Side-chain replacements in an antibody Fv against an HMA domain

The target was an HMA domain-containing protein from Pseudomonadota: MPRSHPMQTFNVQGMSCGHCVKAITQAVQARDPAADVQIDLGAKTVRVQSSLPADALSEVIREEGYEVIPA

The starting Fv, with its heavy chain (HC) and light chain (LC) each numbered sequentially: VH: EVQLVESGGGLVQPGGSLRLSCVASGLTDDLLAESWVRQAPGKGLEWVSAIGPVNGATYYSDSVKGRFTISRDSSMNTLYLQMDSLRVEDTAVYFCARRGWIESGGIIYLGRHLEYWGQGTLVTVSS VL: QSVVTQPPSVSAAPGQKVTISCSGGSFDDDRSYVSWYQQLPGTAPKLLIYDNSNRPSGIPDRFSGSKSGTSATLDITGLQTGDEADYYCGTRDGSTVSFVFGGGTKLTVL

Predicted complex (target, then binder):
Amino acid sequence: MPRSHPMQTFNVQGMSCGHCVKAITQAVQARDPAADVQIDLGAKTVRVQSSLPADALSEVIREEGYEVIPA
Amino acid sequence: EVQLVESGGGLVQPGGSLRLSCVASGLTDDLLAESWVRQAPGKGLEWVSAIGPVNGATYYSDSVKGRFTISRDSSMNTLYLQMDSLRVEDTAVYFCARRGWIESGGIIYLGRHLEYWGQGTLVTVSS
Amino acid sequence: QSVVTQPPSVSAAPGQKVTISCSGGSFDDDRSYVSWYQQLPGTAPKLLIYDNSNRPSGIPDRFSGSKSGTSATLDITGLQTGDEADYYCGTRDGSTVSFVFGGGTKLTVL
């Protein structure tokens, strides 16, 4: 079986539009091209399946200008 | 509407080279064409190569590794496939393709399938 | 080398139902995703089904997909002569950005 990474959930403030979704998705996938990123603007959550650890993912999202709140 | 147009196909002898281009238009995002898929006459679809949308990392099928080079010029909205050391079995229609954004139930994600396809360009490798 | 297998051909009469199968070991993963493509003669492939069972806008509901275990299926009901085409399943390969297609199934509407 290929190794599946668990879905990691981040509460992210400052996401207000579809541009935010694309920026966050592209930033994560620049570091892990195989990552699966799902974003819910209403719930202010970013869900990521990736080989990157949670700290690295949080930093990528923060570098895009968004606040990441511990779940 | 997103449109992808391939060009650069033609007739070439074994051992020769060709460079394919795929020009994208109608883009509403920063994603360009990202993949090449080929189809030999009377045969099925075969994924050939892809390039990462931001990081530029390149990926190749084993059948073309070391002979083909994928690249992108974002300022020209163009994806390239440089094909060197061509063989008769490389004869195919070459399509460029790209993923698309999905929105479902308030969830937005980049699709896991090839949503947009060009019309294809024919490469014939024959002596 | 394909890890994804399809029957080479299927046929049925107009108005009937047909099922096209697609088998892959990687499909037995809750996070694997199968897509289906229609290729009419002389044209580029067109997306019919994504994420195992979802239809993009503009695809009629007589096309439906499902995935269970190592198998995925495309069902086409109310067959029309315009449905005569080649059909491919495909999946994204695990931890890379590569893609794998089945060998294709030729649908003949008799």
């Amino acid at each position: 079986m290929p190794r599946s990474h668990p879905m990691q959930t981040f509460n992210v403030q400052g996401m207000s539009c579809g541009h935010c979704v694309k920026a966050i998705t592209q930033a994560v996938q620049a570091r892990d091209p195989a990552a699966d990123v799902q974003i819910d603007l209403g719930a202010k959550t970013v869900r990521v399946q990736s080989s990157l650890p949670a700290d690295a993912l949080s930093e990528v999202i923060r570098e895009e200008g968004y606040e990441v709140i511990p779940a | 509407e997103v449109q992808l147009v391939e060009s650069g196909g033609g007739l070439v002898q074994p051992g020769g080279s060709l460079r394919l281009s795929c020009v994208a238009s109608g883009l509403t995002d920063d994603l360009l064409a990202e993949s090449w898929v080929r189809q030999a006459p009377g045969k099925g679809l075969e994924w050939v190569s892809a390039i990462g949308p931001v990081n530029g990392a390149t990926y190749y099928s084993d059948s073309v590794k070391g002979r083909f080079t994928i690249s992108r010029d974002s300022s020209m909205n163009t994806l390239y496939l440089q094909m060197d050391s061509l063989r008769v079995e490389d004869t195919a229609v070459y399509f460029c393709a790209r993923r698309g954004w999905i929105e479902s139930g308030g969830i937005i994600y980049l699709g896991r399938h090839l949503e947009y396809w060009g019309q294809g360009t024919l490469v014939t490798v024959s002596s | 080398q394909s890890v994804v297998t399809q029957p080479p051909s299927v046929s049925a009469a107009p108005g009937q139902k047909v099922t096209i199968s697609c088998s892959g070991g990687s499909f037995d993963d809750d996070r694997s995703y199968v897509s289906w493509y229609q290729q009419l003669p002389g044209t580029a492939p067109k997306l019919l089904i994504y994420d195992n069972s979802n239809r993009p806008s503009g695809i009629p509901d007589r096309f439906s997909g499902s995935k269970s275990g190592t198998s995925a299926t495309l069902d086409i009901t109310g067959l029309q002569t315009g449905d005569e085409a080649d059909y491919y399943c495909g999946t994204r390969d695990g931890s890379t950005v590569s893609f794998v297609f089945g060998g294709g199934t030729k649908l003949t509407v008799l």

Every structure and verdict here came from computational prediction, and none from a measurement of binding.

1. The first variant, HC Y109H, underperformed the starting design in silico. HC Tyr109, in CDR-H3, lay against Gln38 on a strand of the target. Histidine kept that contact, and LC Arg31 gained one with target His5. The contact partners therefore did not explain the decline, although a smaller, more polar ring may have covered the glutamine less well.

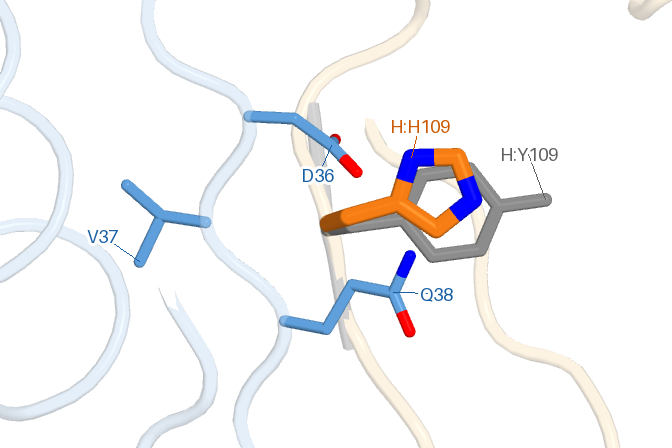
HC Y109H is shown near target Asp36, Val37 and Gln38, with the old side chain in gray, the new one in orange and the target's residues in blue. The close-ups each come from a single predicted structure, whose polar contacts are dashed; the text follows the consensus of the predictions, so the two can differ.

2. HC Y109F was disfavored by the calculation, and the starting design remained the current lead. Phenylalanine, which is tyrosine without its hydroxyl, still rested against target Gln38. Since neither histidine nor phenylalanine matched tyrosine, the position seemed to need both the full ring and its polar tip, though no hydrogen bond from that hydroxyl was evident.

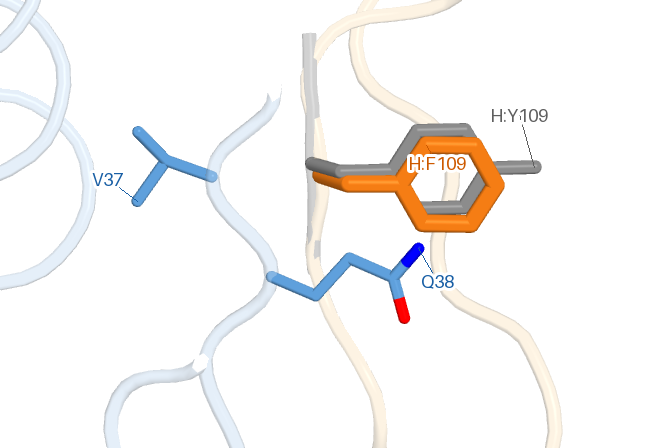
HC Y109F is shown beside target Val37 and Gln38.

3. With HC G52S, in CDR-H2, the variant outperformed the start in silico and became the current lead. Neither glycine nor serine made a lasting contact with the target in this comparison, so the contacts left the gain unexplained. Serine allows fewer backbone conformations than glycine, and it may have steadied the loop that presented HC Val54 and Asn55 to the target's helix.

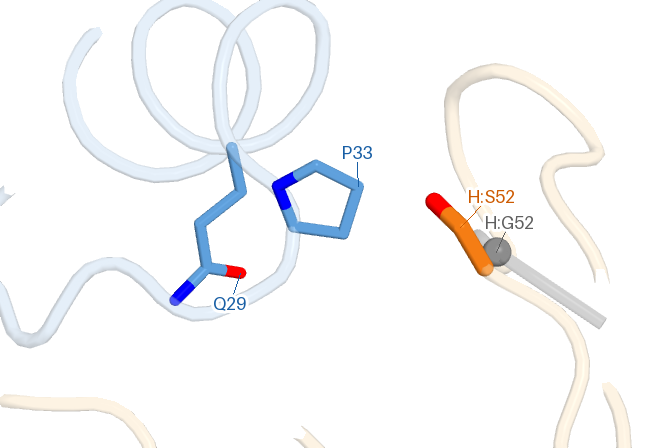
HC G52S is shown with target Gln29 and Pro33.

4. The combination of HC S52G, HC I108E and LC Y33F underperformed the current lead by a wide margin in silico, and no reliable binding arrangement emerged. HC Ile108 in CDR-H3 had leaned on target Val21 while its backbone hydrogen-bonded to that of target Ile39. Glutamate would put a charge in this hydrophobic spot, which made it a plausible culprit. However, the variant also undid the useful serine and removed the hydroxyl from LC Tyr33, which had grazed target Asp36 and Gln38, so the blame could not be assigned.

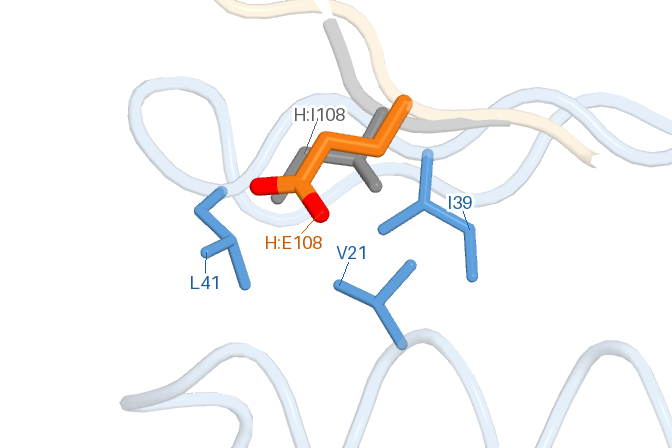
HC I108E is shown among target Val21, Ile39 and Leu41.

5. HC N55A, HC A57P and LC S95P together performed on a par with the current lead in silico and were not retained. In CDR-H2, alanine gave up the contact of HC Asn55 with target Ala30, including a hydrogen bond to its backbone. Meanwhile HC Pro57 reached target Pro33, which the original alanine had not done, and LC Arg92 gained a salt bridge with target Asp36. LC residue 95 only brushed target Ala34, whether serine or proline. Gains and losses may have canceled out.

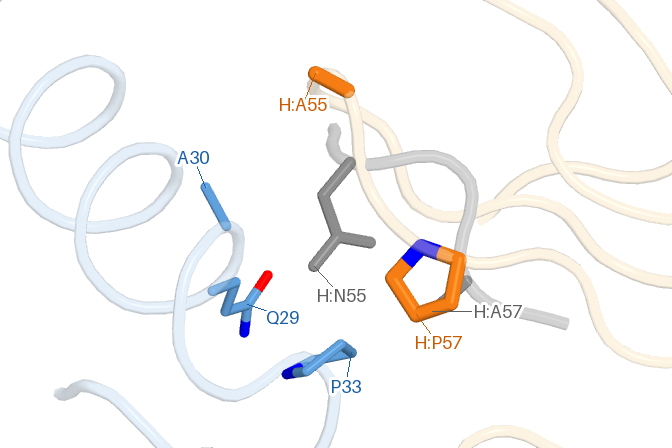
HC N55A and A57P are shown with target Gln29, Ala30 and Pro33.

6. The calculation was essentially indifferent to LC S32D, in CDR-L1, and the current lead stood. The serine had no consistent partner, whereas aspartate formed a salt bridge with target Arg3. LC Arg92 also paired with target Asp36, while HC Asn55 lost its packing against target Ala30. New charge pairs thus brought no net advantage, perhaps because charged groups must shed favorable interactions with water in order to meet.

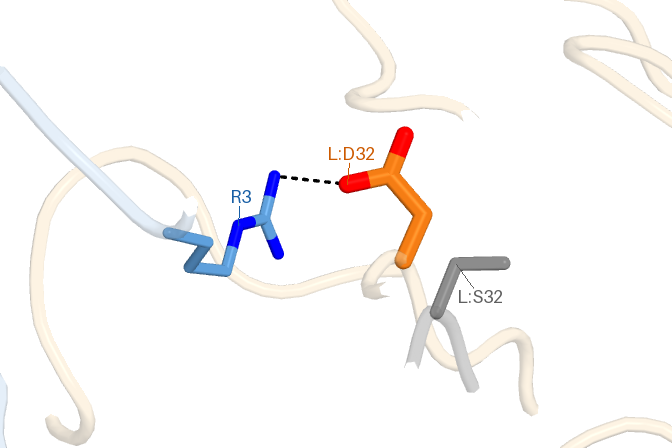
LC S32D is shown next to target Arg3.

7. A variant carrying HC R112S, LC R31H and LC R92Q was strongly disfavored by the calculation, which could no longer place the Fv with confidence. HC Arg112 in CDR-H3 had formed a salt bridge with target Asp36. LC Arg31 had hydrogen-bonded to target Ser4 and the backbone of His5, and had lain against Gln49. LC Arg92 had only skimmed target Ala34. The shorter, largely uncharged replacements probably could not reproduce these interactions, but the cost of losing each arginine was not separated.

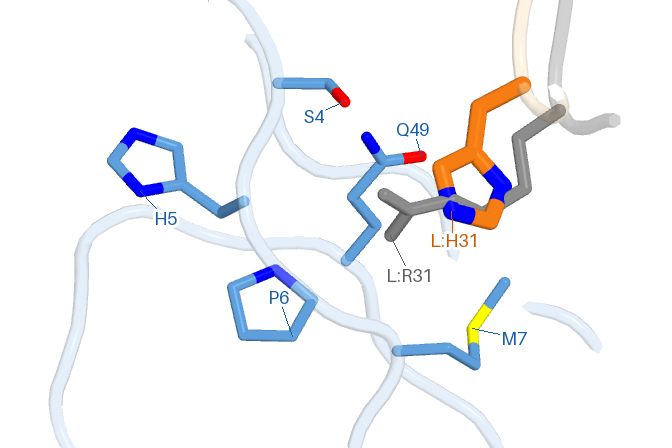
LC R31H is shown with target Ser4, His5, Pro6, Met7 and Gln49, with the variant overlaid on the earlier design's pose.

8. HC N55Y underperformed the current lead in silico. Tyrosine still touched Ala30 on the target's helix but lost the asparagine's hydrogen bond to that residue's backbone. HC Asp29 gained packing and a salt bridge with target Lys22, yet the balance remained unfavorable. A short amide seemed to suit this spot better than a bulky ring. The missing hydrogen bond may not have been the whole reason, since alanine had been tolerated here alongside other replacements in variant 5.

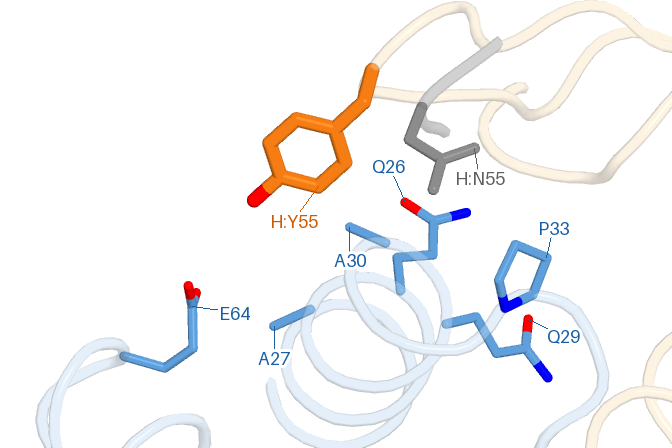
HC N55Y is shown with target Gln26, Ala27, Gln29, Ala30, Pro33 and Glu64.

9. Combining HC W101D, HC I108F and LC R31L gave a variant that was heavily disfavored by the calculation and had no dependable modelled complex. HC Trp101 in CDR-H3 had covered Lys22 and Thr25 on the target's helix, a surface that aspartate was probably too small to span. Phenylalanine may have crowded the space beside target Val21 that HC Ile108 had filled. Leucine lacked the side-chain groups with which LC Arg31 had hydrogen-bonded to target Ser4 and His5. Any or all of these could have been responsible.

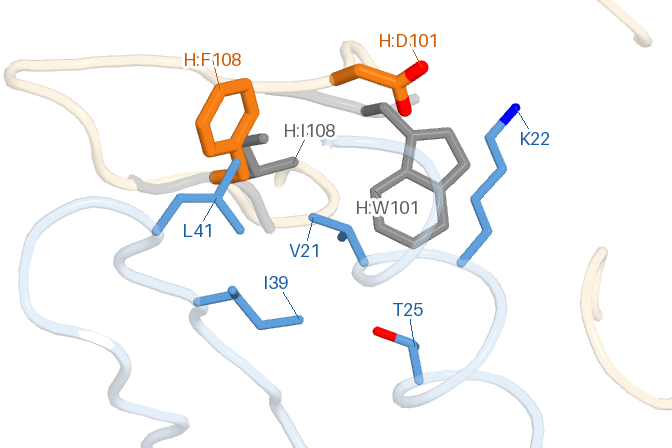
HC I108F and W101D are shown with target Val21, Lys22, Thr25, Ile39 and Leu41.

10. On its own, HC I107G severely underperformed the current lead in silico, leaving the position of the Fv uncertain. The isoleucine had rested across Gln38 and Asp40 on the target's strand. Glycine removed that side chain altogether and probably loosened CDR-H3 right next to the backbone hydrogen bond between HC Ile108 and target Ile39. Here the loss could be traced to a single position, and it suggested that even polar target residues can offer a valuable surface for a hydrophobic side chain.

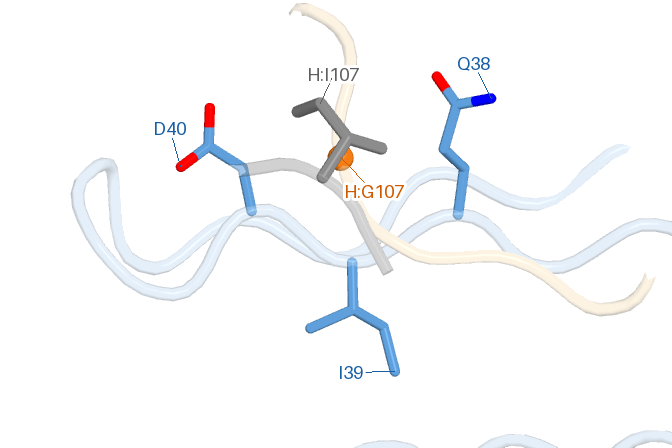
HC I107G is shown with target Gln38, Ile39 and Asp40.

11. The calculation disfavored HC W101F. Tryptophan had touched target Lys22 and Thr25, whereas phenylalanine touched Val21 and Lys22. HC Leu110 took up contact with target Thr25. Farther away, LC Asp30 met target Ser4 and hydrogen-bonded to the backbone of His5, a partner that LC Arg31 lost, and HC Asn55 no longer nestled against target Ala30. The smaller ring apparently let the interface shift, which suggested that the broad indole fitted the helix better.

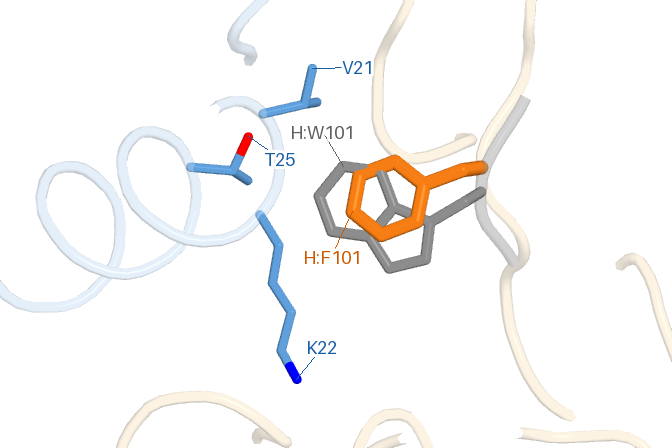
HC W101F is shown against target Val21, Lys22 and Thr25.

12. HC V54L, HC L110T and LC S95R jointly outperformed the current lead in silico, and all three were carried forward. In CDR-H2, the longer leucine kept valine's contacts with target Gln26 and Ala30 and added Gln29. In CDR-H3, HC Leu110 had only glanced off target Thr25, Gln29 and Val37, whereas threonine hydrogen-bonded to Gln29. In CDR-L3, arginine reached target Met1, where serine had merely brushed Ala34. HC Ile108 also exchanged target Val21 for Gly18. Closer engagement of Gln29 was an attractive explanation, but no single replacement could be credited.

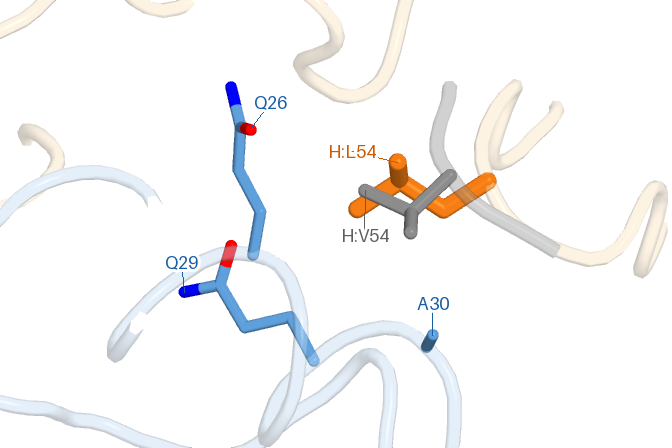
HC V54L is shown with target Gln26, Gln29 and Ala30.

13. HC Y59M, in CDR-H2, underperformed this new lead in silico. The tyrosine had made only marginal contact with target Pro33, and methionine made none that persisted. LC Arg31 shifted its packing from target Pro6 to Ser4. Aromatic rings often pair well with proline, and a flexible methionine may have been a poor substitute, although so light a contact was thin evidence.

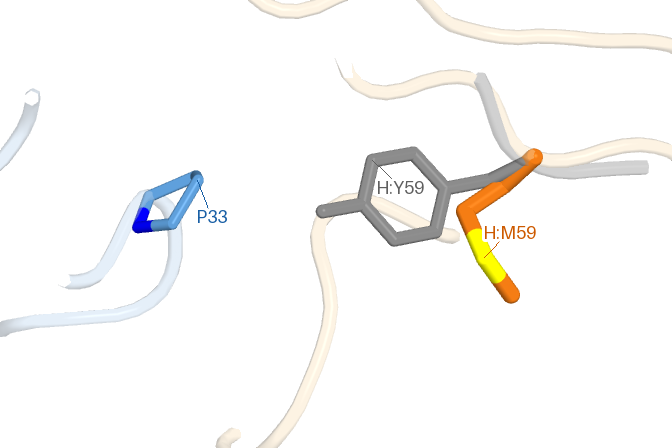
HC Y59M is shown near target Pro33.

14. HC Y59N was disfavored by the calculation. The short, polar asparagine did not hold any contact with the target, and LC Arg31 again lost target Pro6. With both a hydrophobic and a polar replacement falling short, the tyrosine ring itself appeared useful, possibly as a support for the neighboring binder loops.

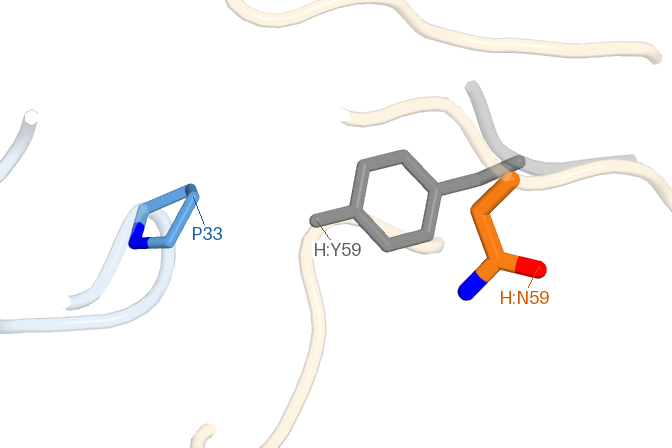
HC Y59N is shown with target Pro33.

15. For HC Y59K, the variant underperformed sharply in silico, so tyrosine stayed in the current lead. Lysine likewise found no stable partner on the target, and the contacts did not account for the size of the drop. All three replacements had removed the aromatic ring, and the positive charge of lysine may have imposed a further penalty.

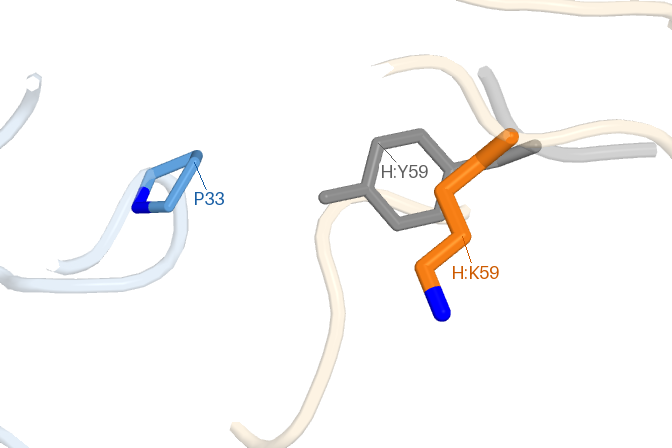
HC Y59K is shown in the vicinity of target Pro33.

16. LC G94P, in CDR-L3, was favored by the calculation and was kept. Glycine had scarcely reached target Ala34, whereas proline lay against target Met1 and Ser4. LC Ser2 and Ser26 also closed around target Met1, with the former hydrogen-bonding to its backbone, while LC Arg31 lost target Pro6. Proline restricts the backbone and adds a small nonpolar surface, so it may have shaped the loop into a cradle for the target's N-terminus.

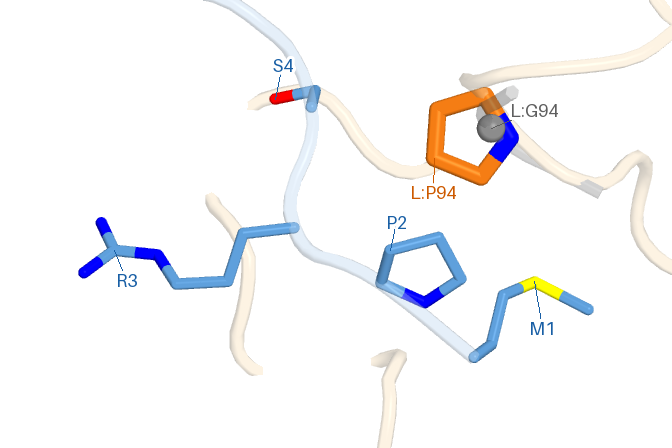
LC G94P is shown with target Met1, Pro2, Arg3 and Ser4.

That variant was the best overall, and it far outperformed the starting design in silico, with a confidently predicted interface. It carried HC G52S, V54L and L110T together with LC G94P and S95R.

Its sequence was: VH: EVQLVESGGGLVQPGGSLRLSCVASGLTDDLLAESWVRQAPGKGLEWVSAISPLNGATYYSDSVKGRFTISRDSSMNTLYLQMDSLRVEDTAVYFCARRGWIESGGIIYTGRHLEYWGQGTLVTVSS VL: QSVVTQPPSVSAAPGQKVTISCSGGSFDDDRSYVSWYQQLPGTAPKLLIYDNSNRPSGIPDRFSGSKSGTSATLDITGLQTGDEADYYCGTRDPRTVSFVFGGGTKLTVL

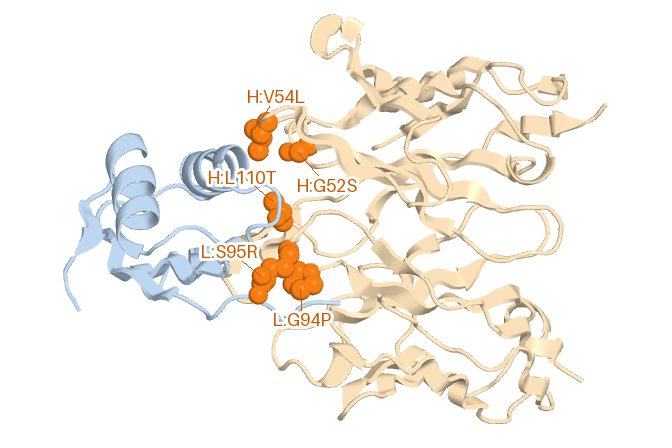
The whole final complex is shown with the target in pale blue, the binder in pale orange and the side chains that differ from the start as orange spheres.

Taken together, the predictions favored a binder whose CDR-H3 spanned the target's helix and strand. On the strand, this meant a branched hydrophobic residue at HC 107 over target Gln38 and Asp40, and tyrosine at HC 109 against Gln38. The best design also kept HC Ile108 near target Gly18 and Leu41, with its backbone bonded to Ile39, and HC Arg112 paired with Asp36, although these two were only altered in combinations. On the helix, the calculation preferred a large indole at HC 101 over target Lys22 and Thr25, and a short amide at HC 55 bonding to the backbone of Ala30. Hydrophobic HC Leu54 and polar HC Thr110, favored as part of a group, converged on target Gln29. Near target Pro33, the preference was for tyrosine at HC 59 and serine at HC 52, which touched that proline in the final model.

At the target's N-terminal loop, the predictions favored a rigid proline at LC 94 against Met1 and Ser4. Long, polar side chains accompanied it: LC Arg95 lay along target Pro2 and His5 and hydrogen-bonded to His5 and the Arg3 backbone, while LC Arg31 reached Met7 and Gln49. Since chain ends are often mobile, these contacts deserved some caution. The predictions argued against stripping the side chain from HC 107, shrinking the rings at HC 101 and 109, placing a bulky ring at HC 55, or trading HC Tyr59 for a nonaromatic residue, especially lysine. They also disfavored changing several established contact residues at once, and an added salt bridge did not by itself make a better design.